# A minibinder against a Streptomyces TetR family regulator

A phenylalanine in a loop, flanked by backbone groups available for hydrogen bonding, was the landmark of this site on a TetR family regulatory protein from Streptomyces. Beside it ran a partly hydrophobic helical surface, bordered by charged residues and by another loop bearing a phenylalanine.

Target sequence: MHWSPSLTEAGVGPGTLYRHFPTREALLAAVLQTRSEELVARRADIAQLSDPSEALRQWLRAMEEYFSAFSGLPEPLMTAAKAQEPDNPLTLPCDTLIATTDEYVRAAQLAGHVRPSVKGYDLFLAAIAVAWISGTGATEEESLGRLRMLVESGYRERDDEA

Starting minibinder, 90 residues: GIRRLKVTVKDKKGKEFTLDNFEVPEGIEIDEKILEEAIVEAIEGQERGESIADILMKVKERLKEETDDPDEIRAIINIVIKALYEIKKQ

Predicted starting complex, target first:
Amino acid sequence: MHWSPSLTEAGVGPGTLYRHFPTREALLAAVLQTRSEELVARRADIAQLSDPSEALRQWLRAMEEYFSAFSGLPEPLMTAAKAQEPDNPLTLPCDTLIATTDEYVRAAQLAGHVRPSVKGYDLFLAAIAVAWISGTGATEEESLGRLRMLVESGYRERDDEA
Amino acid sequence: GIRRLKVTVKDKKGKEFTLDNFEVPEGIEIDEKILEEAIVEAIEGQERGESIADILMKVKERLKEETDDPDEIRAIINIVIKALYEIKKQ
Repeated sequence: MHWSPSLTEAGVGPGTLYRHFPTREALLAAVLQTRSEELVARRADIAQLSDPSEALRQWLRAMEEYFSAFSGLPEPLMTAAKAQEPDNPLTLPCDTLIATTDEYVRAAQLAGHVRPSVKGYDLFLAAIAVAWISGTGATEEESLGRLRMLVESGYRERDDEA
Repeated sequence: GIRRLKVTVKDKKGKEFTLDNFEVPEGIEIDEKILEEAIVEAIEGQERGESIADILMKVKERLKEETDDPDEIRAIINIVIKALYEIKKQ
């Protein structure tokens, strides 16, 4: 089986690290790998956008949806992202998602849309937080929308017009 | 080589799901009864609100009792993950 160099390769290759699924993290990495094609497709759609602010916004939504696909995904991802242990099969997928987010942040910063102090890691965490709340099922979509707007207000660069 | 697999399962309410577009590397043999039972067990766990890690650990432990083939276990786990996602989208 051939894999394209992508988020899929950064996660888990077929038939190697996860043949026996020795840990819960290995099973969660398989969950992320199985869904990676949808995230790659979403990223290709985002690449059609000419506005770096909109591209970043759409990428944050794509990550939120990716993290909220199943109950129990956000917390182990946050733990793996913080610890960055090389033997944790979630480390590389998290590092890849953070690096990808940083690319969108830098593009929007170059366009003057995003504050220079914002890091991809910050918005990766924000996407996990929204996904975690969304996954509870207890929060209305309108309230989640307002939460996303609060996050956006925090990262947008203020200009003289604001 | 890749072959495609189609599976029909029922949830505990009798609702039938036809799940297709599963891709399995050629040379990996999957016992369809074991696969169906794994998918049903996973659906029941999702309906109980179990976390995906808990669901898949239970499925893995059951599969280890049914087969010694690690390639079959891996293939079934990947199919189960896709099946749960497809059902959740509905």

Every structure here was modeled, and every verdict on binding was a prediction drawn from those models, not a measurement.

At the start, the binder's second helix lay against the target's Arg24, Leu27 and Leu28, while its third stretched from the target's Phe21 past Thr34 to Phe70. Each round mutated the working design, the best one up to that point.

## The face formed by the second and third helices

Engineered into the starting design, I52T/A53Y/K60E/K88N loosened predicted binding severely. The binder's Ile52 had rested on target Phe70 and its Ala53 on Leu28, while its Lys60 and Lys88 hydrogen-bonded to the target backbone at Phe21 and Ala69. The variant could not be placed reliably, so no single mutation could be blamed, and all were dropped.

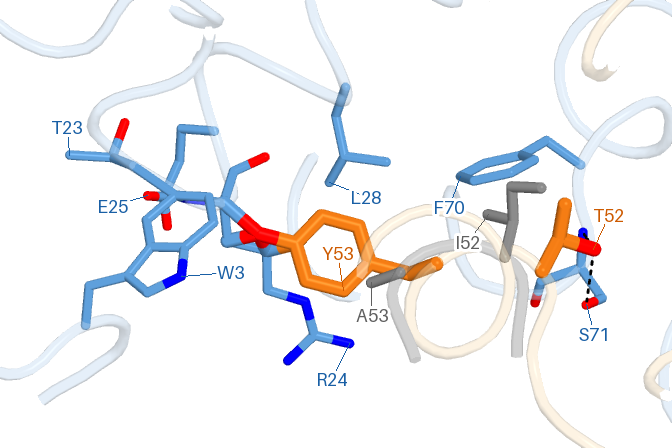
I52T and A53Y near target Arg24, Leu28, Phe70 and Ser71, with old side chains gray, new ones orange and target residues blue. Only one of the repeated predictions is pictured each time, with dashes for its possible hydrogen bonds; the text goes by what most predictions agree on, which may be fewer bonds.

When it came to E50K/A53I/P70Y/Y85E, modeled binding got worse. The binder's Tyr85 had hydrogen-bonded to target Arg35 and Glu38 and leaned on Ala69 and Phe70. Glutamate formed a salt bridge with Arg35, but gave up Ala69 and Phe70 and put a negative charge beside Glu38, a plausible cost. The binder's Ile53 spread across target Arg24, Leu27 and Leu28, while its Lys50 and Tyr70 made no lasting contact. The starting design stayed.

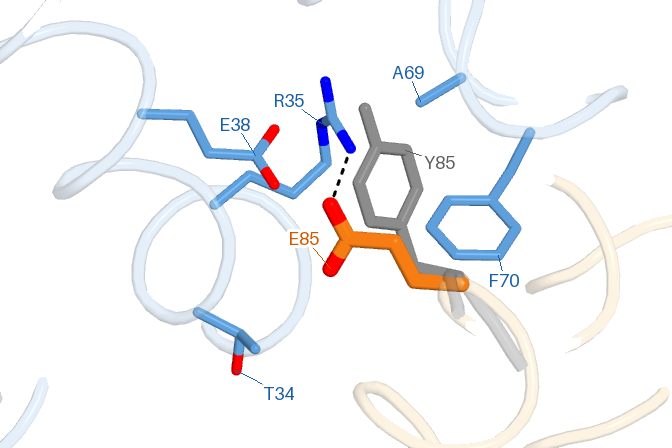
Y85E beside target Arg35, Glu38, Ala69 and Phe70.

Were the binder to take on L56Y, the models indicated, the result would be a large loss of binding. Its Leu56, in the second helix, had sat against target Leu27, and the tyrosine variant gave no trustworthy pose. Probably a large ring with a polar tip did not fit this aliphatic contact. Leucine was retained.

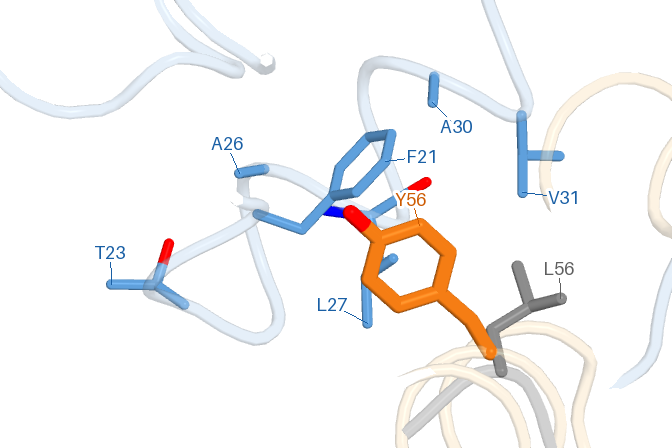
L56Y laid onto the earlier design's pose, near target Phe21, Leu27 and Ala30.

As a result of K60Q/Y85I, predicted affinity was gained. The binder's Gln60 kept the hydrogen bond to the backbone of target Phe21 and added packing against that residue. Its Ile85 surrendered the tyrosine's hydrogen bonds but still met target Arg35 and Phe70, suggesting that nonpolar contact was enough there. Both entered the working design, their shares of the gain unresolved.

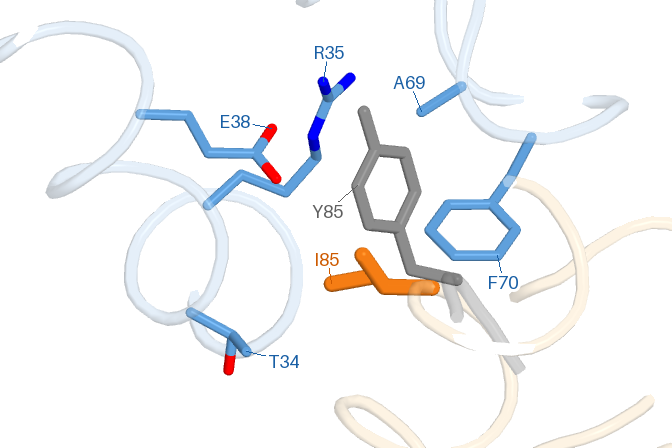
Y85I beside target Thr34, Arg35, Glu38 and Phe70.

Computed scoring of Q46L/A53G placed it above the working design. In the binder's first helix, Gln46 had only grazed target Phe70, whereas leucine settled against the ring. The binder's Gly53 largely withdrew from target Arg24 and Leu28, which alanine had contacted. Better burial of the ring, more room for the second helix, or both could have been responsible. The pair was carried forward.

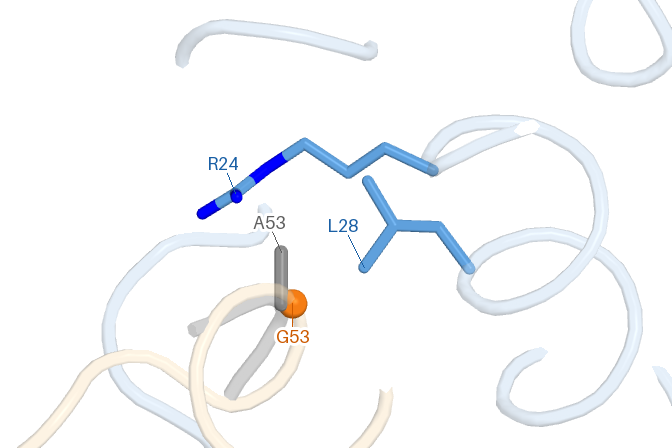
A53G opposite target Arg24 and Leu28.

## The third helix and the target's Thr34 to Glu38

If the binder underwent Q60Y/K82N/K88R/K89A, its complex was expected to form far less readily. Its Gln60 had engaged target His20 and Phe21. Along its third helix, Lys82 had touched target Thr34, Lys88 had bonded to the Ala69 backbone, and Lys89 had paired with Glu38. No dependable pose emerged to show which change mattered, and the set was discarded.

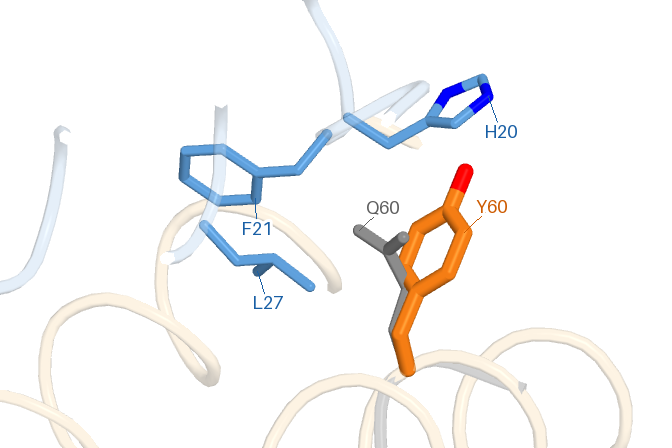
Q60Y laid onto the earlier design's pose, near target His20, Phe21 and Leu27.

Engineered into the working design, K82Q roughly preserved predicted binding. Glutamine lost the lysine's contact with target Thr34, which suggested that contact was dispensable, although the binder also adopted a different pose, clouding the comparison. It kept Lys82.

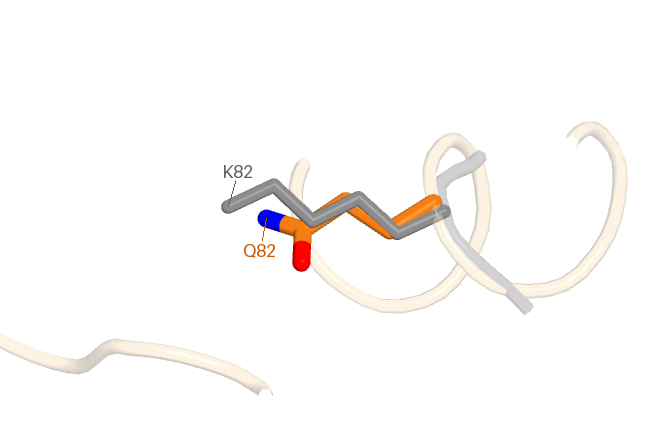
K82Q, with the old binder laid onto the new pose.

As for D71W/I85E, computed binding got much worse. The binder's Asp71 had formed a salt bridge with target Arg19, and tryptophan found no stable partner. Its Glu85 paired with target Arg35 and still reached Phe70, but lost Thr34 and again sat near Glu38. The missing salt bridge and the charge repulsion may both have contributed, and neither mutation was kept.

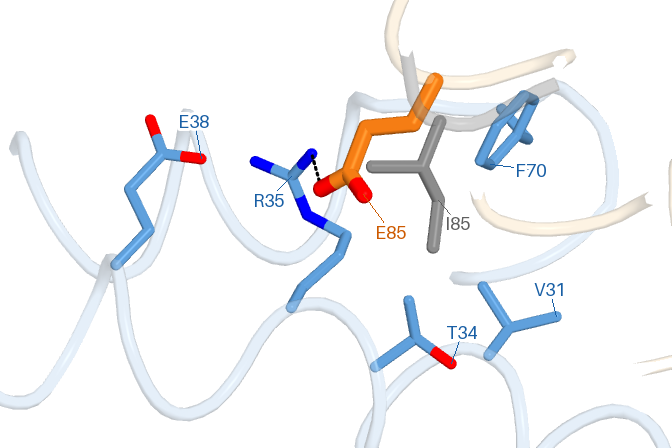
I85E among target Thr34, Arg35, Glu38 and Phe70.

## The target loop from Arg19 to Phe21

Giving the binder N78L resulted in a predicted improvement in binding. Its Asn78, in the third helix, had only brushed target Phe21 and Ala30, while leucine lay against Phe21. Hydrophobic contact with the ring apparently outweighed the loss of a hydrogen bond from binder Arg74 to the backbone of target Arg19. Leu78 joined the working design.

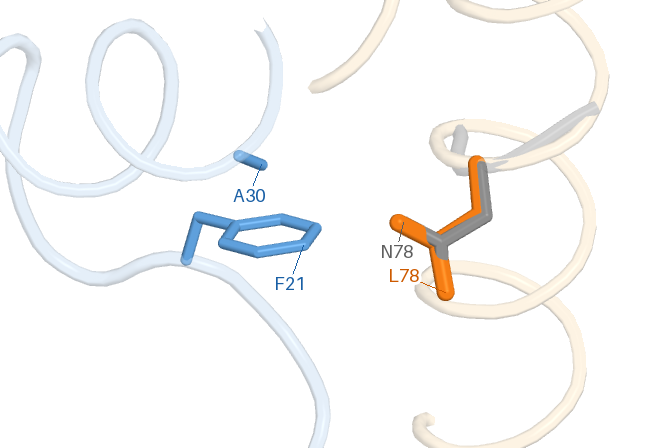
N78L next to target Phe21 and Ala30.

With K64L/K89R, modeled affinity was neither clearly gained nor lost. The binder's Leu64, in the second helix, gave up the lysine's contact with target His20, and its Arg89 scarcely reached Glu38, the former salt-bridge partner. Binder Arg74 also came off target Arg19. These contacts seemed to count for little, and the pair was not adopted in this round.

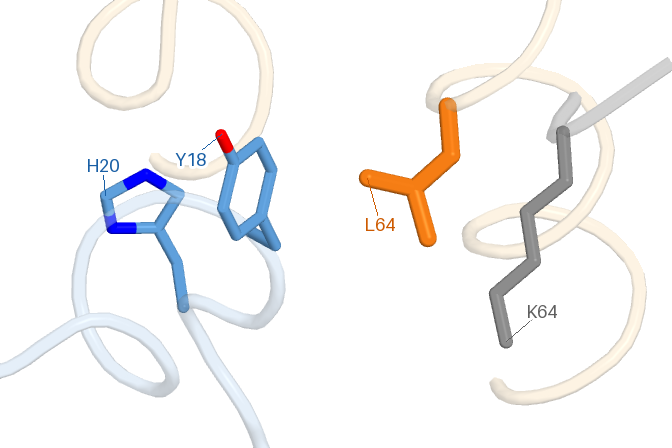
K64L near target Tyr18 and His20.

Scoring of the G49L/R74Y model placed it about level with the working design. The binder's Tyr74 lay against target Arg19 and Phe21 as arginine had, perhaps because one flat group could replace another. Its loop residue 49 lost a faint contact with target Ser71, and its Gln60 and Lys64 left His20. The working design was unchanged.

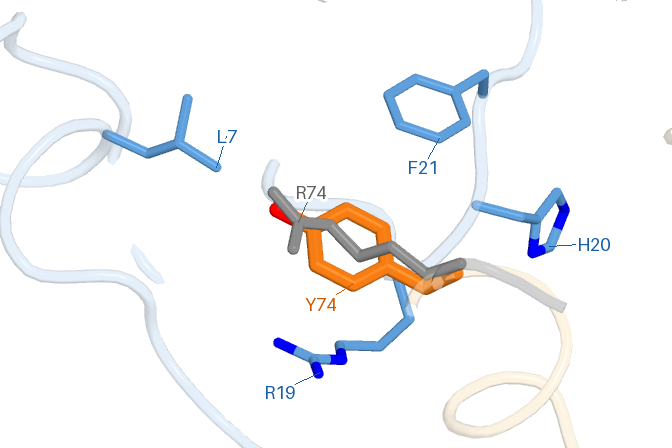
R74Y beside target Arg19, His20 and Phe21.

If the binder underwent F22L/I77M, its complex was predicted to form about as readily. Its residue 22, in a strand, had no persistent target contact either way. Its Met77 met target Phe21 just as isoleucine had, suggesting some latitude in hydrophobic shape. Neither mutation went forward.

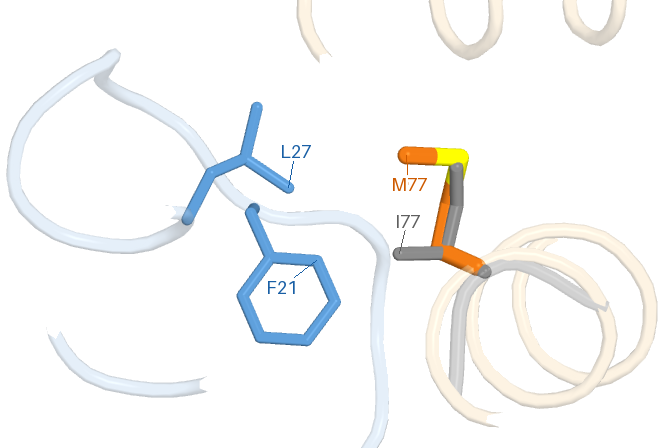
I77M near target Phe21 and Leu27.

Built into the working design, D71Y/L84M left computed binding essentially intact. The binder's Met84 kept leucine's contact with target Phe70. Its Tyr71 traded the Arg19 salt bridge for glancing contacts with target Thr8 and Arg19, and its Gln60 slipped off His20. That salt bridge thus looked expendable, casting more suspicion on glutamate in the earlier D71W/I85E pair. Both mutations were set aside.

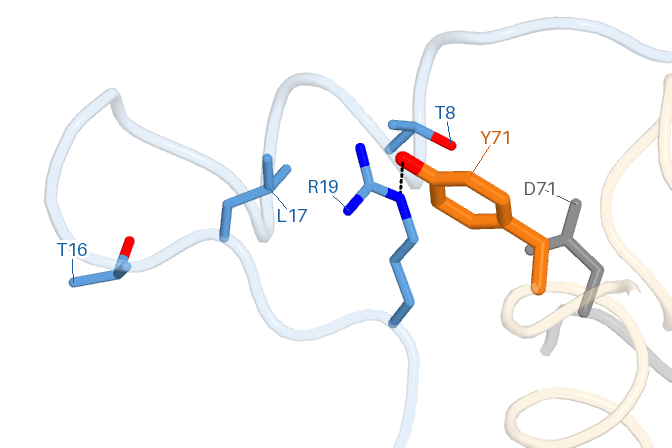
D71Y near target Thr8, Leu17 and Arg19.

When it came to R74M, predicted binding got worse. Methionine still touched target Arg19 and Phe21, but binder Ser51 lost its hydrogen bond to target Arg24, and binder Gln60 and Lys64 left His20. The tolerated tyrosine variant had also lost those His20 contacts, so the missing flat group or the change at Arg24 seemed a likelier cause. Arg74 stayed.

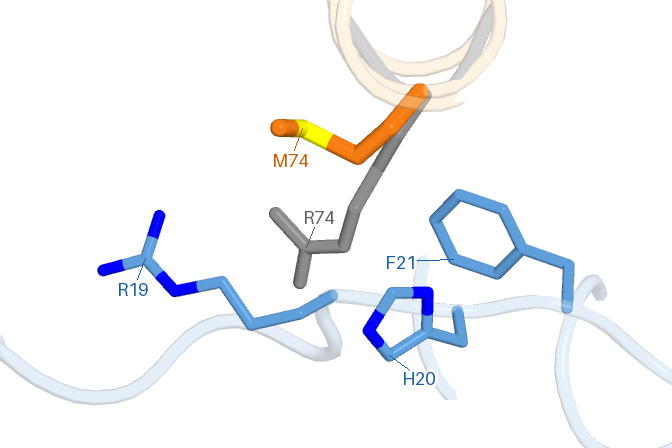
R74M beside target Arg19, His20 and Phe21.

Were the binder to take on G53V/R74M/L78I/K82R, the expected result would be a steep loss of binding. The set repeated the unfavorable Met74, put a branched side chain where glycine had faced target Arg24 and Leu28, and altered residues touching target Phe21 and Thr34. Crowding was possible, but there was no reliable pose to confirm it. None was retained.

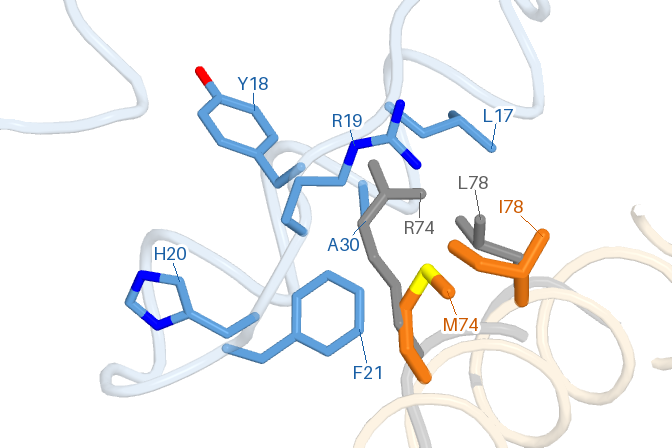
R74M and L78I near target Arg19, His20, Phe21 and Ala30.

## The second helix and its flanking loops

As a result of S51D/K64L/D68V/K89R, computed affinity rose. The binder's Asp51 turned a hydrogen bond with target Arg24 into a salt bridge. Its Leu64 moved from target His20 to Arg19, its Arg89 maintained the pairing with Glu38, and its loop residue 68 remained without a regular partner. Because K64L/K89R alone had been neutral, the new charge pair was the most appealing explanation, though S51D was never tested by itself. All four were carried forward.

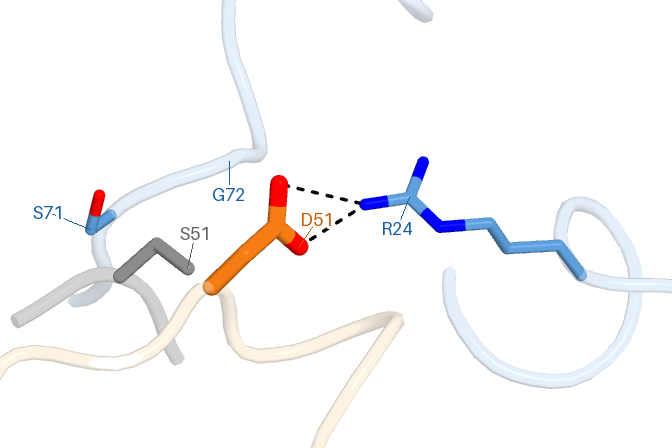
S51D near target Arg24, Ser71 and Gly72.

Computed scoring of Q60N/D69L placed it far below the working design. The binder's Gln60 had lain against target Phe21 and bonded to its backbone, and asparagine, a methylene shorter, may not have reached. Binder Asp69 had no consistent target contact but could have supported its own loop. With the pose uncertain, both ideas remained conjecture, and the pair was dropped.

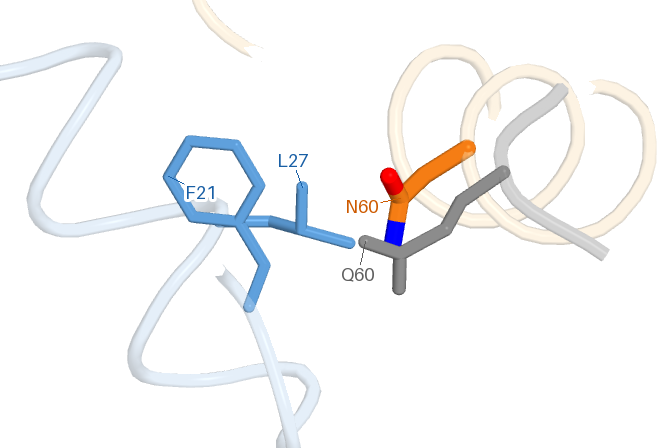
Q60N laid onto the earlier design's pose, near target Phe21 and Leu27.

If the binder underwent I52Q/T67A, its complex was predicted to form less readily. Its Gln52 still touched target Phe70 and bonded to the Ser71 backbone, but lost isoleucine's contact with Leu73. Elsewhere, binder Leu46 left Phe70 as binder Leu56 reached it, and binder Ile85 left Thr34. The binder's Lys88 touched target Ala69 without its hydrogen bond, and its Arg89 approached the like-charged target Arg35. Since binder residue 67 made no stable contact, a polar group unsettling the hydrophobic cluster seemed the likelier cause. Neither mutation was kept.

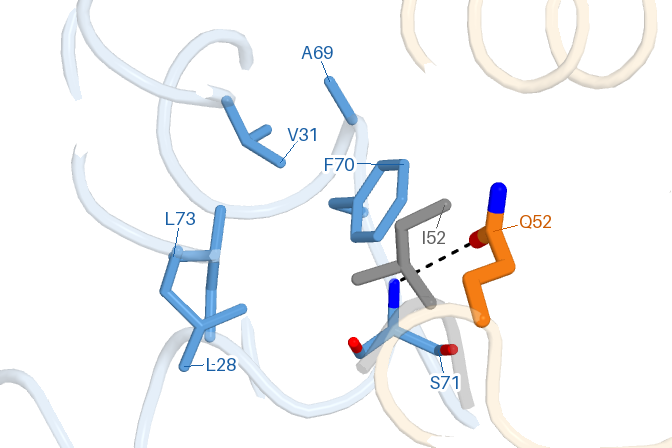
I52Q among target Leu28, Phe70, Ser71 and Leu73.

## The whole interface

The best design carried Q46L/S51D/A53G/K60Q/K64L/D68V/N78L/Y85I/K89R. It was predicted to bind far better than the start, with a confidently modeled interface.

Final sequence: GIRRLKVTVKDKKGKEFTLDNFEVPEGIEIDEKILEEAIVEAIEGLERGEDIGDILMKVQERLLEETVDPDEIRAIILIVIKALIEIKRQ

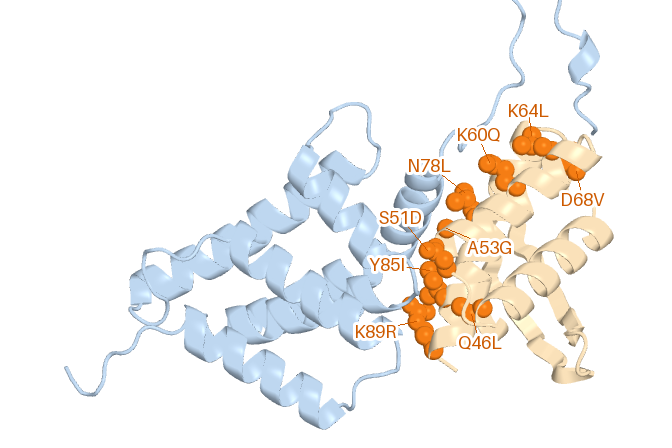
The final complex, with the target pale blue, the binder pale orange and side chains that differ from the start as orange spheres.

The predictions favored a hydrophobic collar around target Phe70, supplied by binder Leu46, Ile52, Leu84 and Ile85. That surface continued with binder Leu56 and Met57 on target Leu27, and binder Ile81 on target Ala30, Val31 and Thr34. Near target Phe21, they favored a flat-ended side chain at binder position 74 and nonpolar ones at 77 and 78, although Leu78 was not among the final model's clear contacts.

The favored polar contacts framed this core. Binder Gln60, Lys88 and the main chain of Ile52 hydrogen-bonded to the target backbone at Phe21, Ala69 and Ser71, respectively. Binder Asp51 and Asp54 paired with target Arg24, binder Glu61 with Arg19, and binder Arg89 with Glu38.

On the binder, the predictions argued most directly against tyrosine at 56 and methionine at 74. Less certainly, because these mutations always came with others, they disfavored polar residues at 52, anything larger than alanine at 53, glutamate, tyrosine or asparagine at 60, and a negative charge at 85 beside the target's Glu38.